# Reading a nanobody interface, mutation by mutation

The target is an RNA polymerase sigma-70 region 2 domain-containing protein from Microbacteriaceae, possibly just one domain of it: MPSVTDLSDADLVDRTRSGNSTAFGELWRRHARAGRTIARSFTSIDADDLVAEAYTKIFHALSRGHGPIGSFRAYLFTTVRNVAST

The starting binder is a 118-residue nanobody: QVQLQESGGGLVQAGGSLRLSCAASGTIFSILTMGWYRQAPGKERELVAGITPRGRTFYADSVKSRFTISRDNAKNTVYLQMNSLKPEDTAVYYCAAFEFGPPFEFYWGQGTQVTVSS

Computed backbone of the complex, before any changes:
């Protein structure tokens, strides 16, 4: 059986939509550093909080059948940017 | 194991106020992102408000300026102050906790009913 570390981002996204929190944890492991890097272009003090808000919103979107269809990282970048502007 | 216990729901007239509480146990509360979700009959569960470990808050547009989320790390408790309540706020309100780190777990309370009469 493939572990979550062997799955594509697209497969992890699909499993997250089906309620698999371990799959979403792997998306965090892969992409949270990039998310913090993007967040730091807006603030150095809140970067972890911006990423936490972004991931909460991405999880919520996925649970409603929305969220990333293409690149997860591109979606994360856009979400962090939107979170930072509010 | 993390447990979330909501309280403070009930029946209230439109224009009224309620304060929901959610006590957390079985984890390090200060590292959690806490949230309130609600689900009205026949509708999907929606994110109402969230609060990050360092206190950044975010809200659904439908509740901005009327609802305030806060946390008390000493009591391991998150609150939702709901003012100027409307009948469309009627729902079951769920406390949620997001642990963004190993083991990457998400936790849900059992929910508390809020009913706003006109």
């Amino acid at each position: 059986m493939p572990s979550v570390t062997d799955l594509s981002d697209a497969d992890l996204v699909d499993r997250t939509r089906s309620g698999n929190s371990t799959a979403f944890g792997e998306l965090w492991r892969r992409h949270a550093r990039a998310g913090r890097t993007i967040a730091r272009s807006f603030t150095s003090i809140d970067a972890d909080d911006l990423v936490a808000e972004a991931y909460t919103k991405i999880f919520h979107a996925l649970s409603r059948g929305h969220g990333p269809i293409g690149s997860f990282r591109a979606y994360l970048f856009t979400t962090v940017r939107n979170v930072a502007s509010t | 194991q993390v447990q979330l216990q909501e309280s403070g729901g009930g029946l209230v007239q439109a224009g009224g106020s309620l304060r929901l509480s959610c006590a957390a146990s079985g984890t390090i509360f200060s590292i959690l992102t806490m949230g309130w979700y609600r689900q009205a009959p026949g509708k999907e569960r929606e994110l109402v408000a969230g609060i990050t470990p360092r206190g950044r808050t975010f809200y659904a547009d439908s509740v901005k300026s009327r609802f305030t989320i806060s946390r008390d790390n000493a009591k391991n408790t998150v609150y939702l102050q709901m003012n100027s309540l409307k009948p469309e706020d009627t729902a079951v309100y769920y406390c949620a906790a997001f642990e963004f780190g190993p083991p990457f777990e998400f936790y849900w309370g059992q929910g508390t009913q809020v009913t706003v009469s006109s």

The site is mostly helical. Target residues Phe24, Trp28, Ala52, Tyr55, Thr56 and Phe59 offer a largely nonpolar surface to the binder's CDR3 loop. Acidic Asp49 and Glu53 face CDR2, while His60 and Arg64 meet the framework.

All structures and outcomes here come from computation, not experiment. Numbering runs sequentially along each chain, without an antibody scheme. Each step mutates the current lead, the best design so far, and is compared with it.

## Step 1: R54G

In terms of predicted binding, R54G is an improvement over the starting design. In CDR2, Arg54 forms a salt bridge with target Asp48 and rests against Asp49. Glycine gives these up, but its backbone hydrogen-bonds to Asp49, which may be worth more than a salt bridge from a long, mobile side chain. R54G is carried forward.

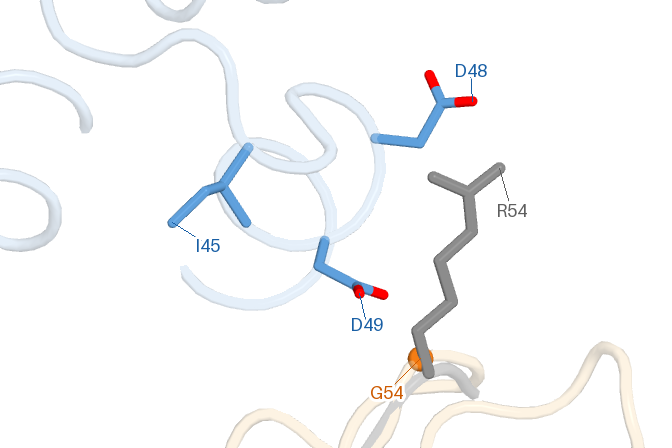
R54G near target Asp48 and Asp49, with the old side chain gray, the new one orange and target residues blue. The close-ups each come from a single predicted structure, whose polar contacts are dashed; the description keeps to bonds found in a majority of the models.

## Step 2: F100L

Here's the takeaway for F100L: predicted binding deteriorates. In CDR3, Phe100 lies against target Trp28, Ala52 and Tyr55, whereas leucine reaches only Ala52. Binder Phe58 also loses target Lys57, and binder Phe98 loses target Phe59. In this setting, the smaller side chain seems to loosen the surrounding packing.

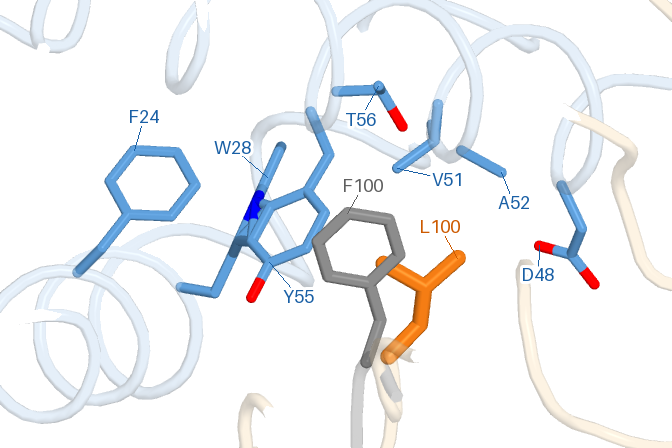
F100L with target Trp28, Ala52 and Tyr55.

## Step 3: T52R

For T52R, the model expects binding to fall sharply. Thr52 of CDR2 sits against target Asp49 and hydrogen-bonds to it. Arginine might seem a natural partner for an aspartate, yet the variant has no reliable pose. There may be too little room for so long a side chain.

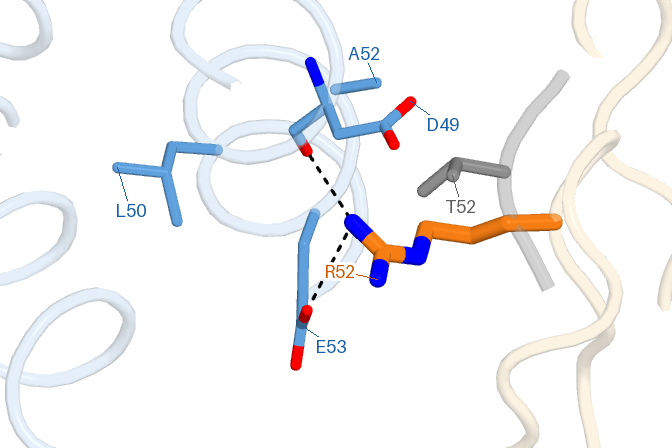
T52R with target Asp49, Ala52 and Glu53.

## Step 4: R56E

Consider R56E, which is predicted to worsen binding greatly. Arg56 of CDR2 lies along target Asp49 and Leu50, forms a salt bridge with Glu53 and hydrogen-bonds to the Val83 backbone. The variant cannot be placed with confidence, plausibly because glutamate brings negative charge to an already acidic patch.

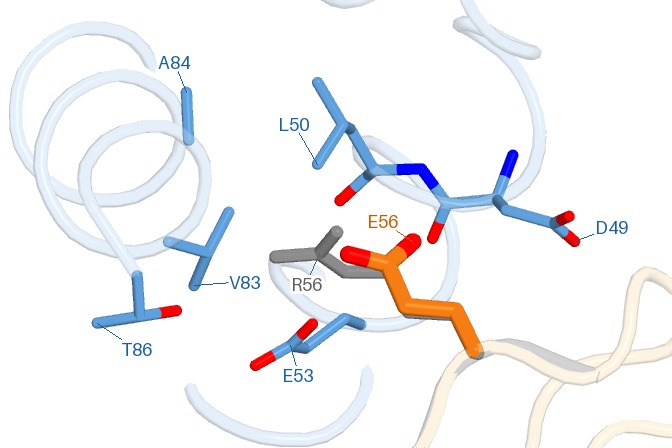
R56E laid onto the earlier design's pose, near target Asp49, Leu50, Glu53 and Val83.

## Step 5: T52N, P53K, F100M and F106L

Adding T52N, P53K, F100M and F106L should make binding much weaker, according to the model. In CDR2, the changes replace Thr52, which bonds to target Asp49, and Pro53, which grazes it. In CDR3, they remove the Phe100 ring and the Phe106 ring, the latter resting on target Ser21, Phe24 and Phe59. No trustworthy pose emerges, and no single mutation can be blamed.

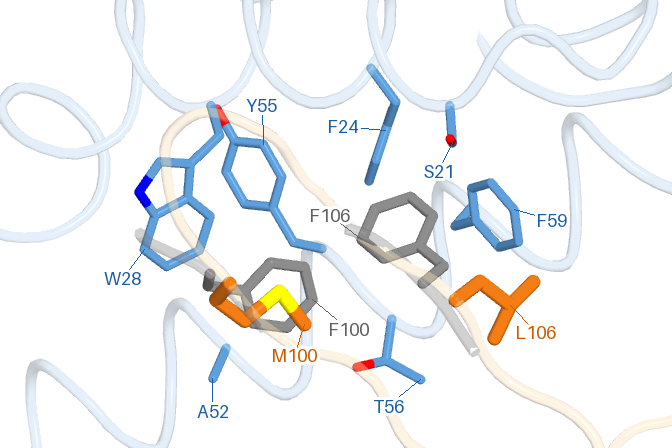
F100M and F106L with target Ser21, Phe24, Trp28, Tyr55 and Phe59.

## Step 6: F104I

In terms of predicted binding, F104I is a step backward from the current lead. Phe104 of CDR3 covers target Gly25 and Trp28. Isoleucine keeps both and adds Phe24, so the list of contacts does not explain the decline. A broad, flat ring may simply fit this surface better than a branched chain.

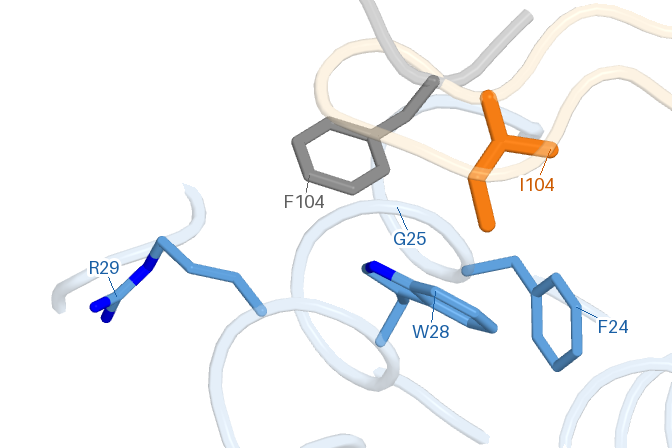
F104I with target Phe24, Gly25 and Trp28.

## Step 7: T52S, R56I, F98V and F106E

The takeaway for T52S, R56I, F98V and F106E is that predicted binding deteriorates badly. Isoleucine cannot make Arg56's polar bonds, serine trims the residue beside target Asp49, and both CDR3 changes remove rings from target Phe59. With no dependable pose and several changes at once, the cause stays open.

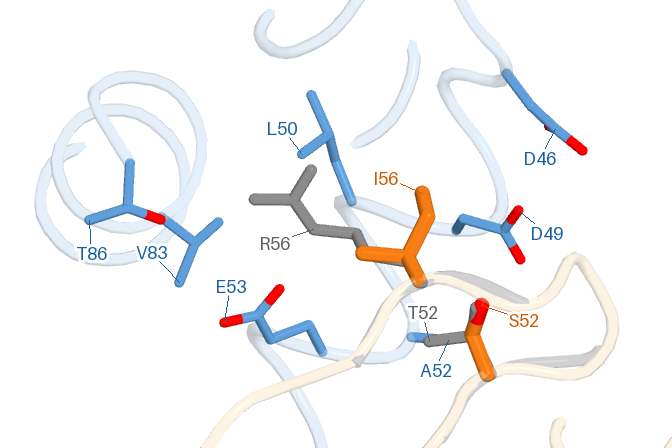
R56I and T52S laid onto the earlier design's pose, near target Asp49, Leu50, Glu53 and Val83.

## Step 8: F58K

For F58K, the model expects binding to drop steeply. Phe58 of CDR2 lies across the target helix at Glu53, Thr56 and Lys57. Lysine could in principle pair with Glu53, but no convincing pose results. Losing the ring's flat surface and placing positive charge near Lys57 are both possible reasons.

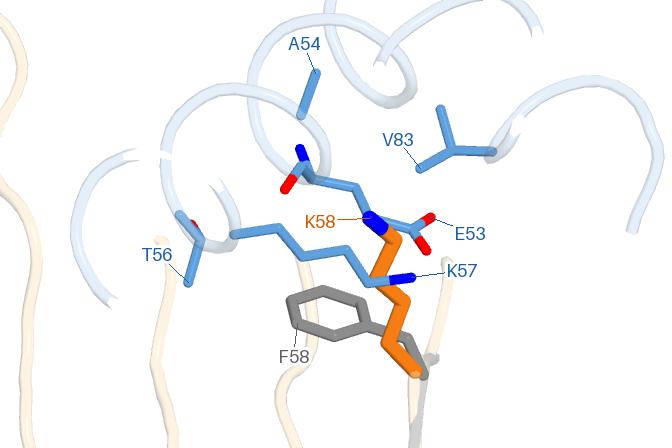
F58K laid onto the earlier design's pose, near target Glu53, Thr56 and Lys57.

## Step 9: T52I, R56K, F58D and F100I

Consider T52I, R56K, F58D and F100I, which together are predicted to worsen binding severely. The set removes the hydroxyl that bonds to target Asp49, shortens the basic side chain at Glu53, brings an acid near that glutamate and takes a ring off Trp28. The pose is uncertain, and the effects cannot be separated.

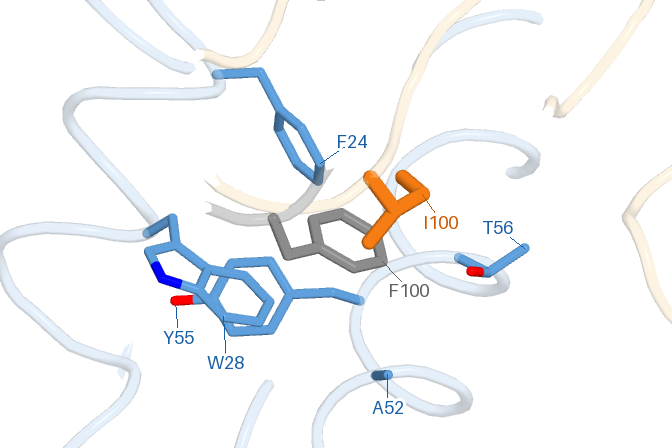
F100I with target Trp28, Ala52 and Tyr55.

## Step 10: P53T, G54S, F98L and F100L

Adding P53T, G54S, F98L and F100L is expected to make binding much weaker. Thr53 only grazes target Asp49 and Ser54 still hydrogen-bonds to it, but the binder shifts. Leu98 meets target Trp28 and Ala52 in place of Thr56 and Phe59, while Leu100 meets Trp28 and Asp48.

Binder Thr33, Tyr37 and Glu44 find new partners, but Tyr37 leaves target His60, Arg45 loses its backbone bond to Arg64, and Arg56 leaves Leu50. The shifted arrangement appears to fit less well.

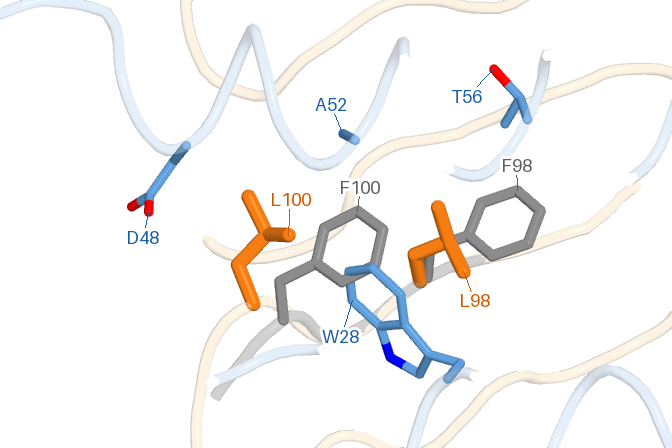
F100L and F98L, with the old binder laid onto the new pose, near target Trp28, Asp48, Ala52 and Thr56.

## Step 11: P103R

In terms of predicted binding, P103R is an improvement over the current lead. Neither proline nor arginine makes steady target contact from this CDR3 position. However, neighboring Phe104 gains target Phe24 and Phe59, while Phe106 gives up Ser21 and Phe24. Removing proline's backbone constraint may let the loop settle differently. P103R is carried forward.

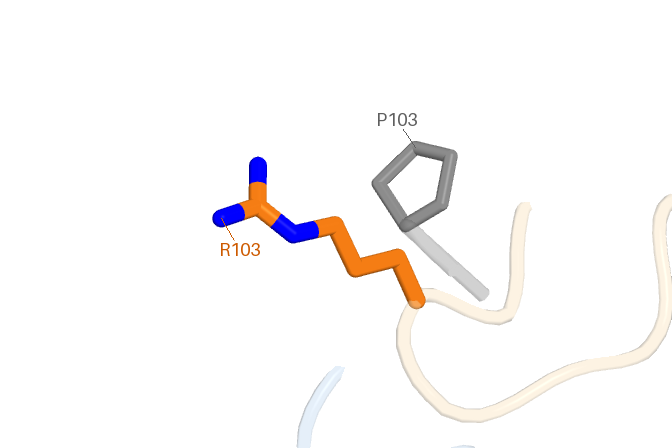
P103R, with no target residue close enough to be drawn.

## Step 12: F100L

The takeaway for F100L, now alongside Arg103, is that predicted binding deteriorates. Phe100 here touches target Trp28, Ala52, Tyr55 and Thr56, and leucine retains only Trp28 and Ala52. As in step 2, the lone substitution seems to leave this patch underfilled.

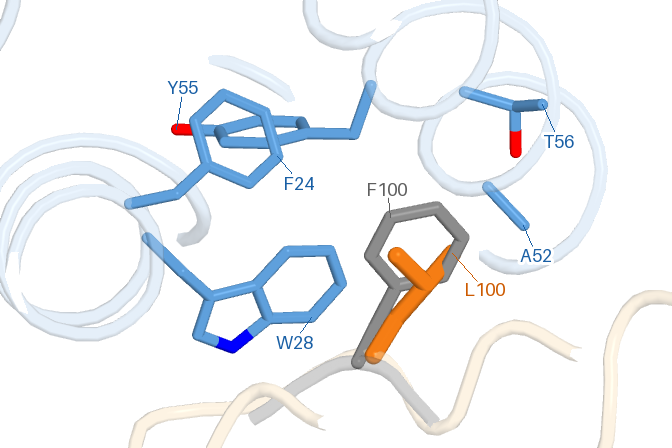
F100L with target Trp28, Ala52, Tyr55 and Thr56.

## Step 13: F98L

For F98L, the model expects binding to fall. Phe98 of CDR3 rests on target Thr56 and Phe59, while leucine keeps only Thr56. Losing the Phe59 contact is the likely cost.

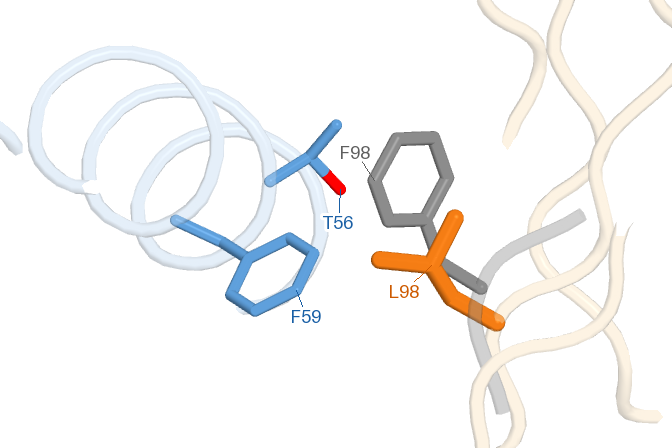
F98L with target Thr56 and Phe59.

## Step 14: E105P

Consider E105P, which is predicted to worsen binding greatly. Glu105 of CDR3 only brushes target Ser21, and proline makes no steady contact. Farther away, framework Tyr37 loses target His60. Direct contacts hardly explain so large an effect; proline may distort the backbone between binder Phe104 and Phe106.

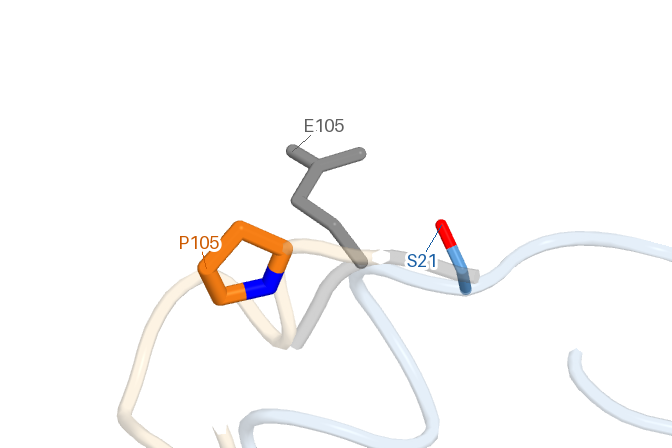
E105P near target Ser21.

## Step 15: R56Y

Adding R56Y should make binding weaker, by the model's estimate. Tyrosine still lies against target Asp49 and Leu50, and it touches and hydrogen-bonds to Glu53. The salt bridge and the bond to Val83 disappear, however, as do binder Gly54's bond to Asp49 and Phe58's contact with Lys57. Together with R56E, this suggests that the patch prefers arginine's charge and hydrogen-bond donors.

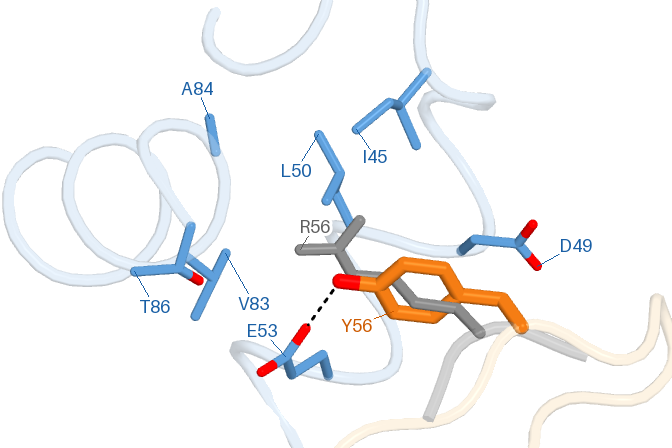
R56Y with target Asp49, Leu50, Glu53 and Val83.

## Step 16: G101R

In terms of predicted binding, G101R is a step backward. Gly101 of CDR3 lightly touches target Gly25 and Trp28, and arginine finds no steady partner. Contacts say little here, though the loop may benefit from glycine's backbone freedom.

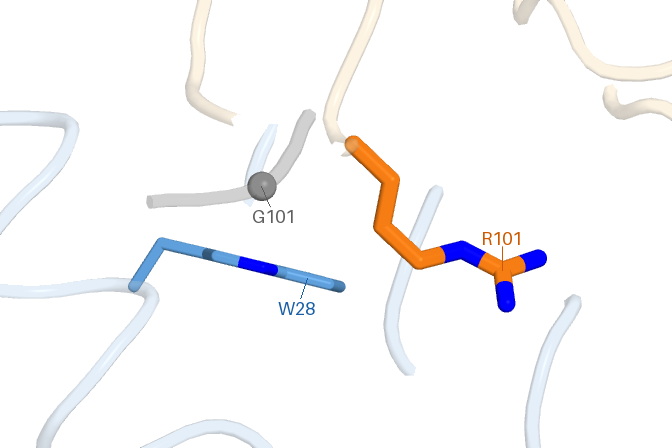
G101R near target Trp28.

## Step 17: T33W

The takeaway for T33W is that predicted binding deteriorates sharply. Thr33 of CDR1 just reaches target Ala52 and Thr56. Tryptophan presses on Thr56, but framework Glu44 loses its packing against target Arg64, and Arg45 loses its backbone bond to it. The bulky ring may act as a wedge between the proteins.

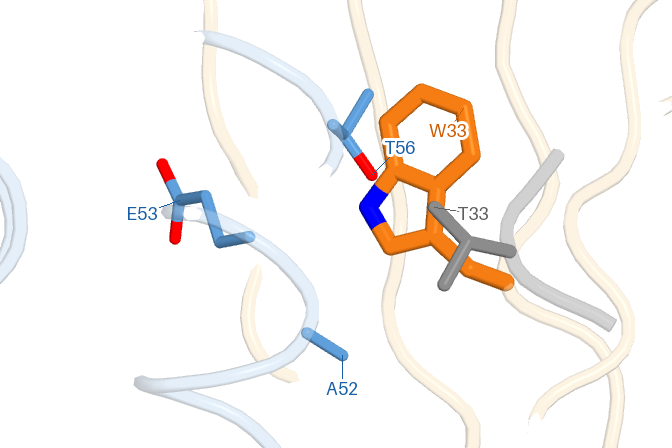
T33W with target Ala52, Glu53 and Thr56.

## Step 18: F104H

For F104H, the model expects binding to fall a long way. In the current lead, Phe104 rests on target Ser21, Phe24 and Phe59. Histidine touches Phe24 and Gly25, losing Ser21 and Phe59. Its smaller, more polar ring probably suits this nonpolar surface poorly.

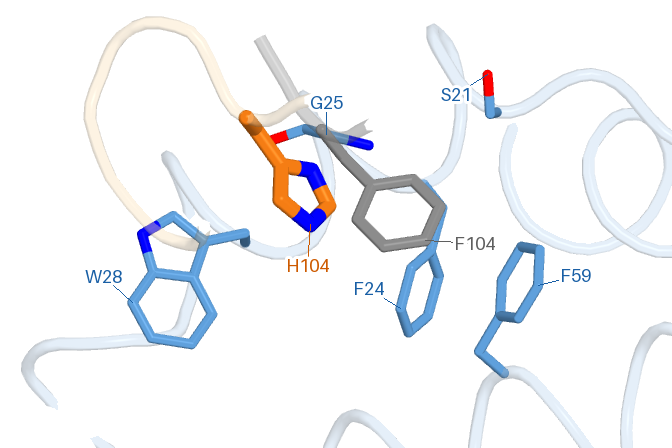
F104H with target Ser21, Phe24, Gly25 and Phe59.

## Step 19: P53T, F98L, F100L and F106E

Consider P53T, F98L, F100L and F106E, which together are predicted to improve binding. Thr53 grazes target Asp49 as proline does. Leu98 holds both Thr56 and Phe59, Leu100 keeps Trp28 and Ala52 but loses Tyr55 and Thr56, and Glu106 takes over the contact with Phe59. Framework Glu44's packing on target Arg64 and Arg45's backbone bond to it are lost.

These contacts do not explain the gain, and no single mutation can take the credit. F98L and F100L each lower predicted binding alone, and with P53T they belong to the much poorer variant of step 10. That variant has Ser54, Pro103 and Phe106, so context evidently matters. The whole set is carried forward.

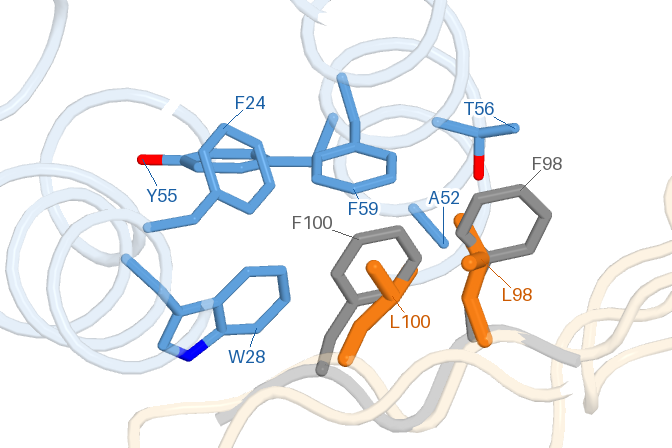
F100L and F98L with target Trp28, Ala52, Thr56 and Phe59.

## What this target wants from a binder

The best design comes from step 19 and carries P53T, R54G, F98L, F100L, P103R and F106E: QVQLQESGGGLVQAGGSLRLSCAASGTIFSILTMGWYRQAPGKERELVAGITTGGRTFYADSVKSRFTISRDNAKNTVYLQMNSLKPEDTAVYYCAALELGPRFEEYWGQGTQVTVSS

Its predicted binding is far better than the start's, and its interface is modelled with confidence.

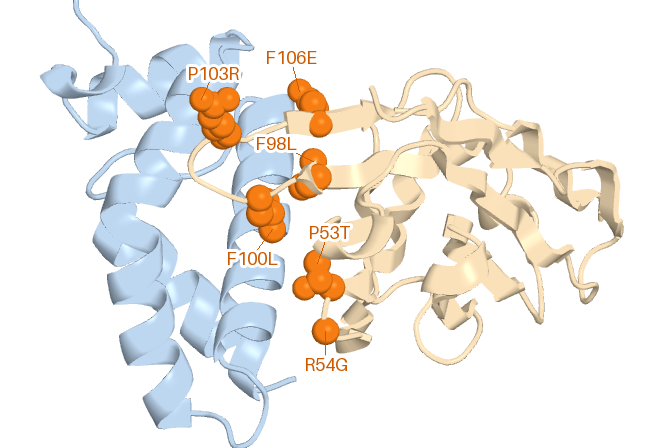
The final complex, with the target pale blue, the binder pale orange and side chains that differ from the start as orange spheres.

At the acidic patch, the predictions favor a CDR2 with compact Thr52 and the Gly54 backbone bonding to target Asp49, and Arg56 reaching Glu53 and Val83. Beside them, Phe58 lays a flat ring across target Glu53 and Thr56.

On the nonpolar surface, they favor Phe104 against target Phe24 and Phe59, with hydrophobic side chains at binder positions 98 and 100 covering Thr56, Phe59, Trp28 and Ala52. Leucine at those positions is favored only within the final combination. Arginine is preferred to proline at 103, apparently through loop shape. Framework Tyr37 and Leu47 rest on target His60, and Glu44 forms a salt bridge with Arg64, although no step tests these positions.

The predictions argue against bulk at binder positions 33 and 52, an acid or tyrosine at 56, lysine at 58, arginine at 101, isoleucine or histidine at 104, and proline at 105. They also favor judging combinations as a whole, since a mutation that costs something alone can belong to the best design.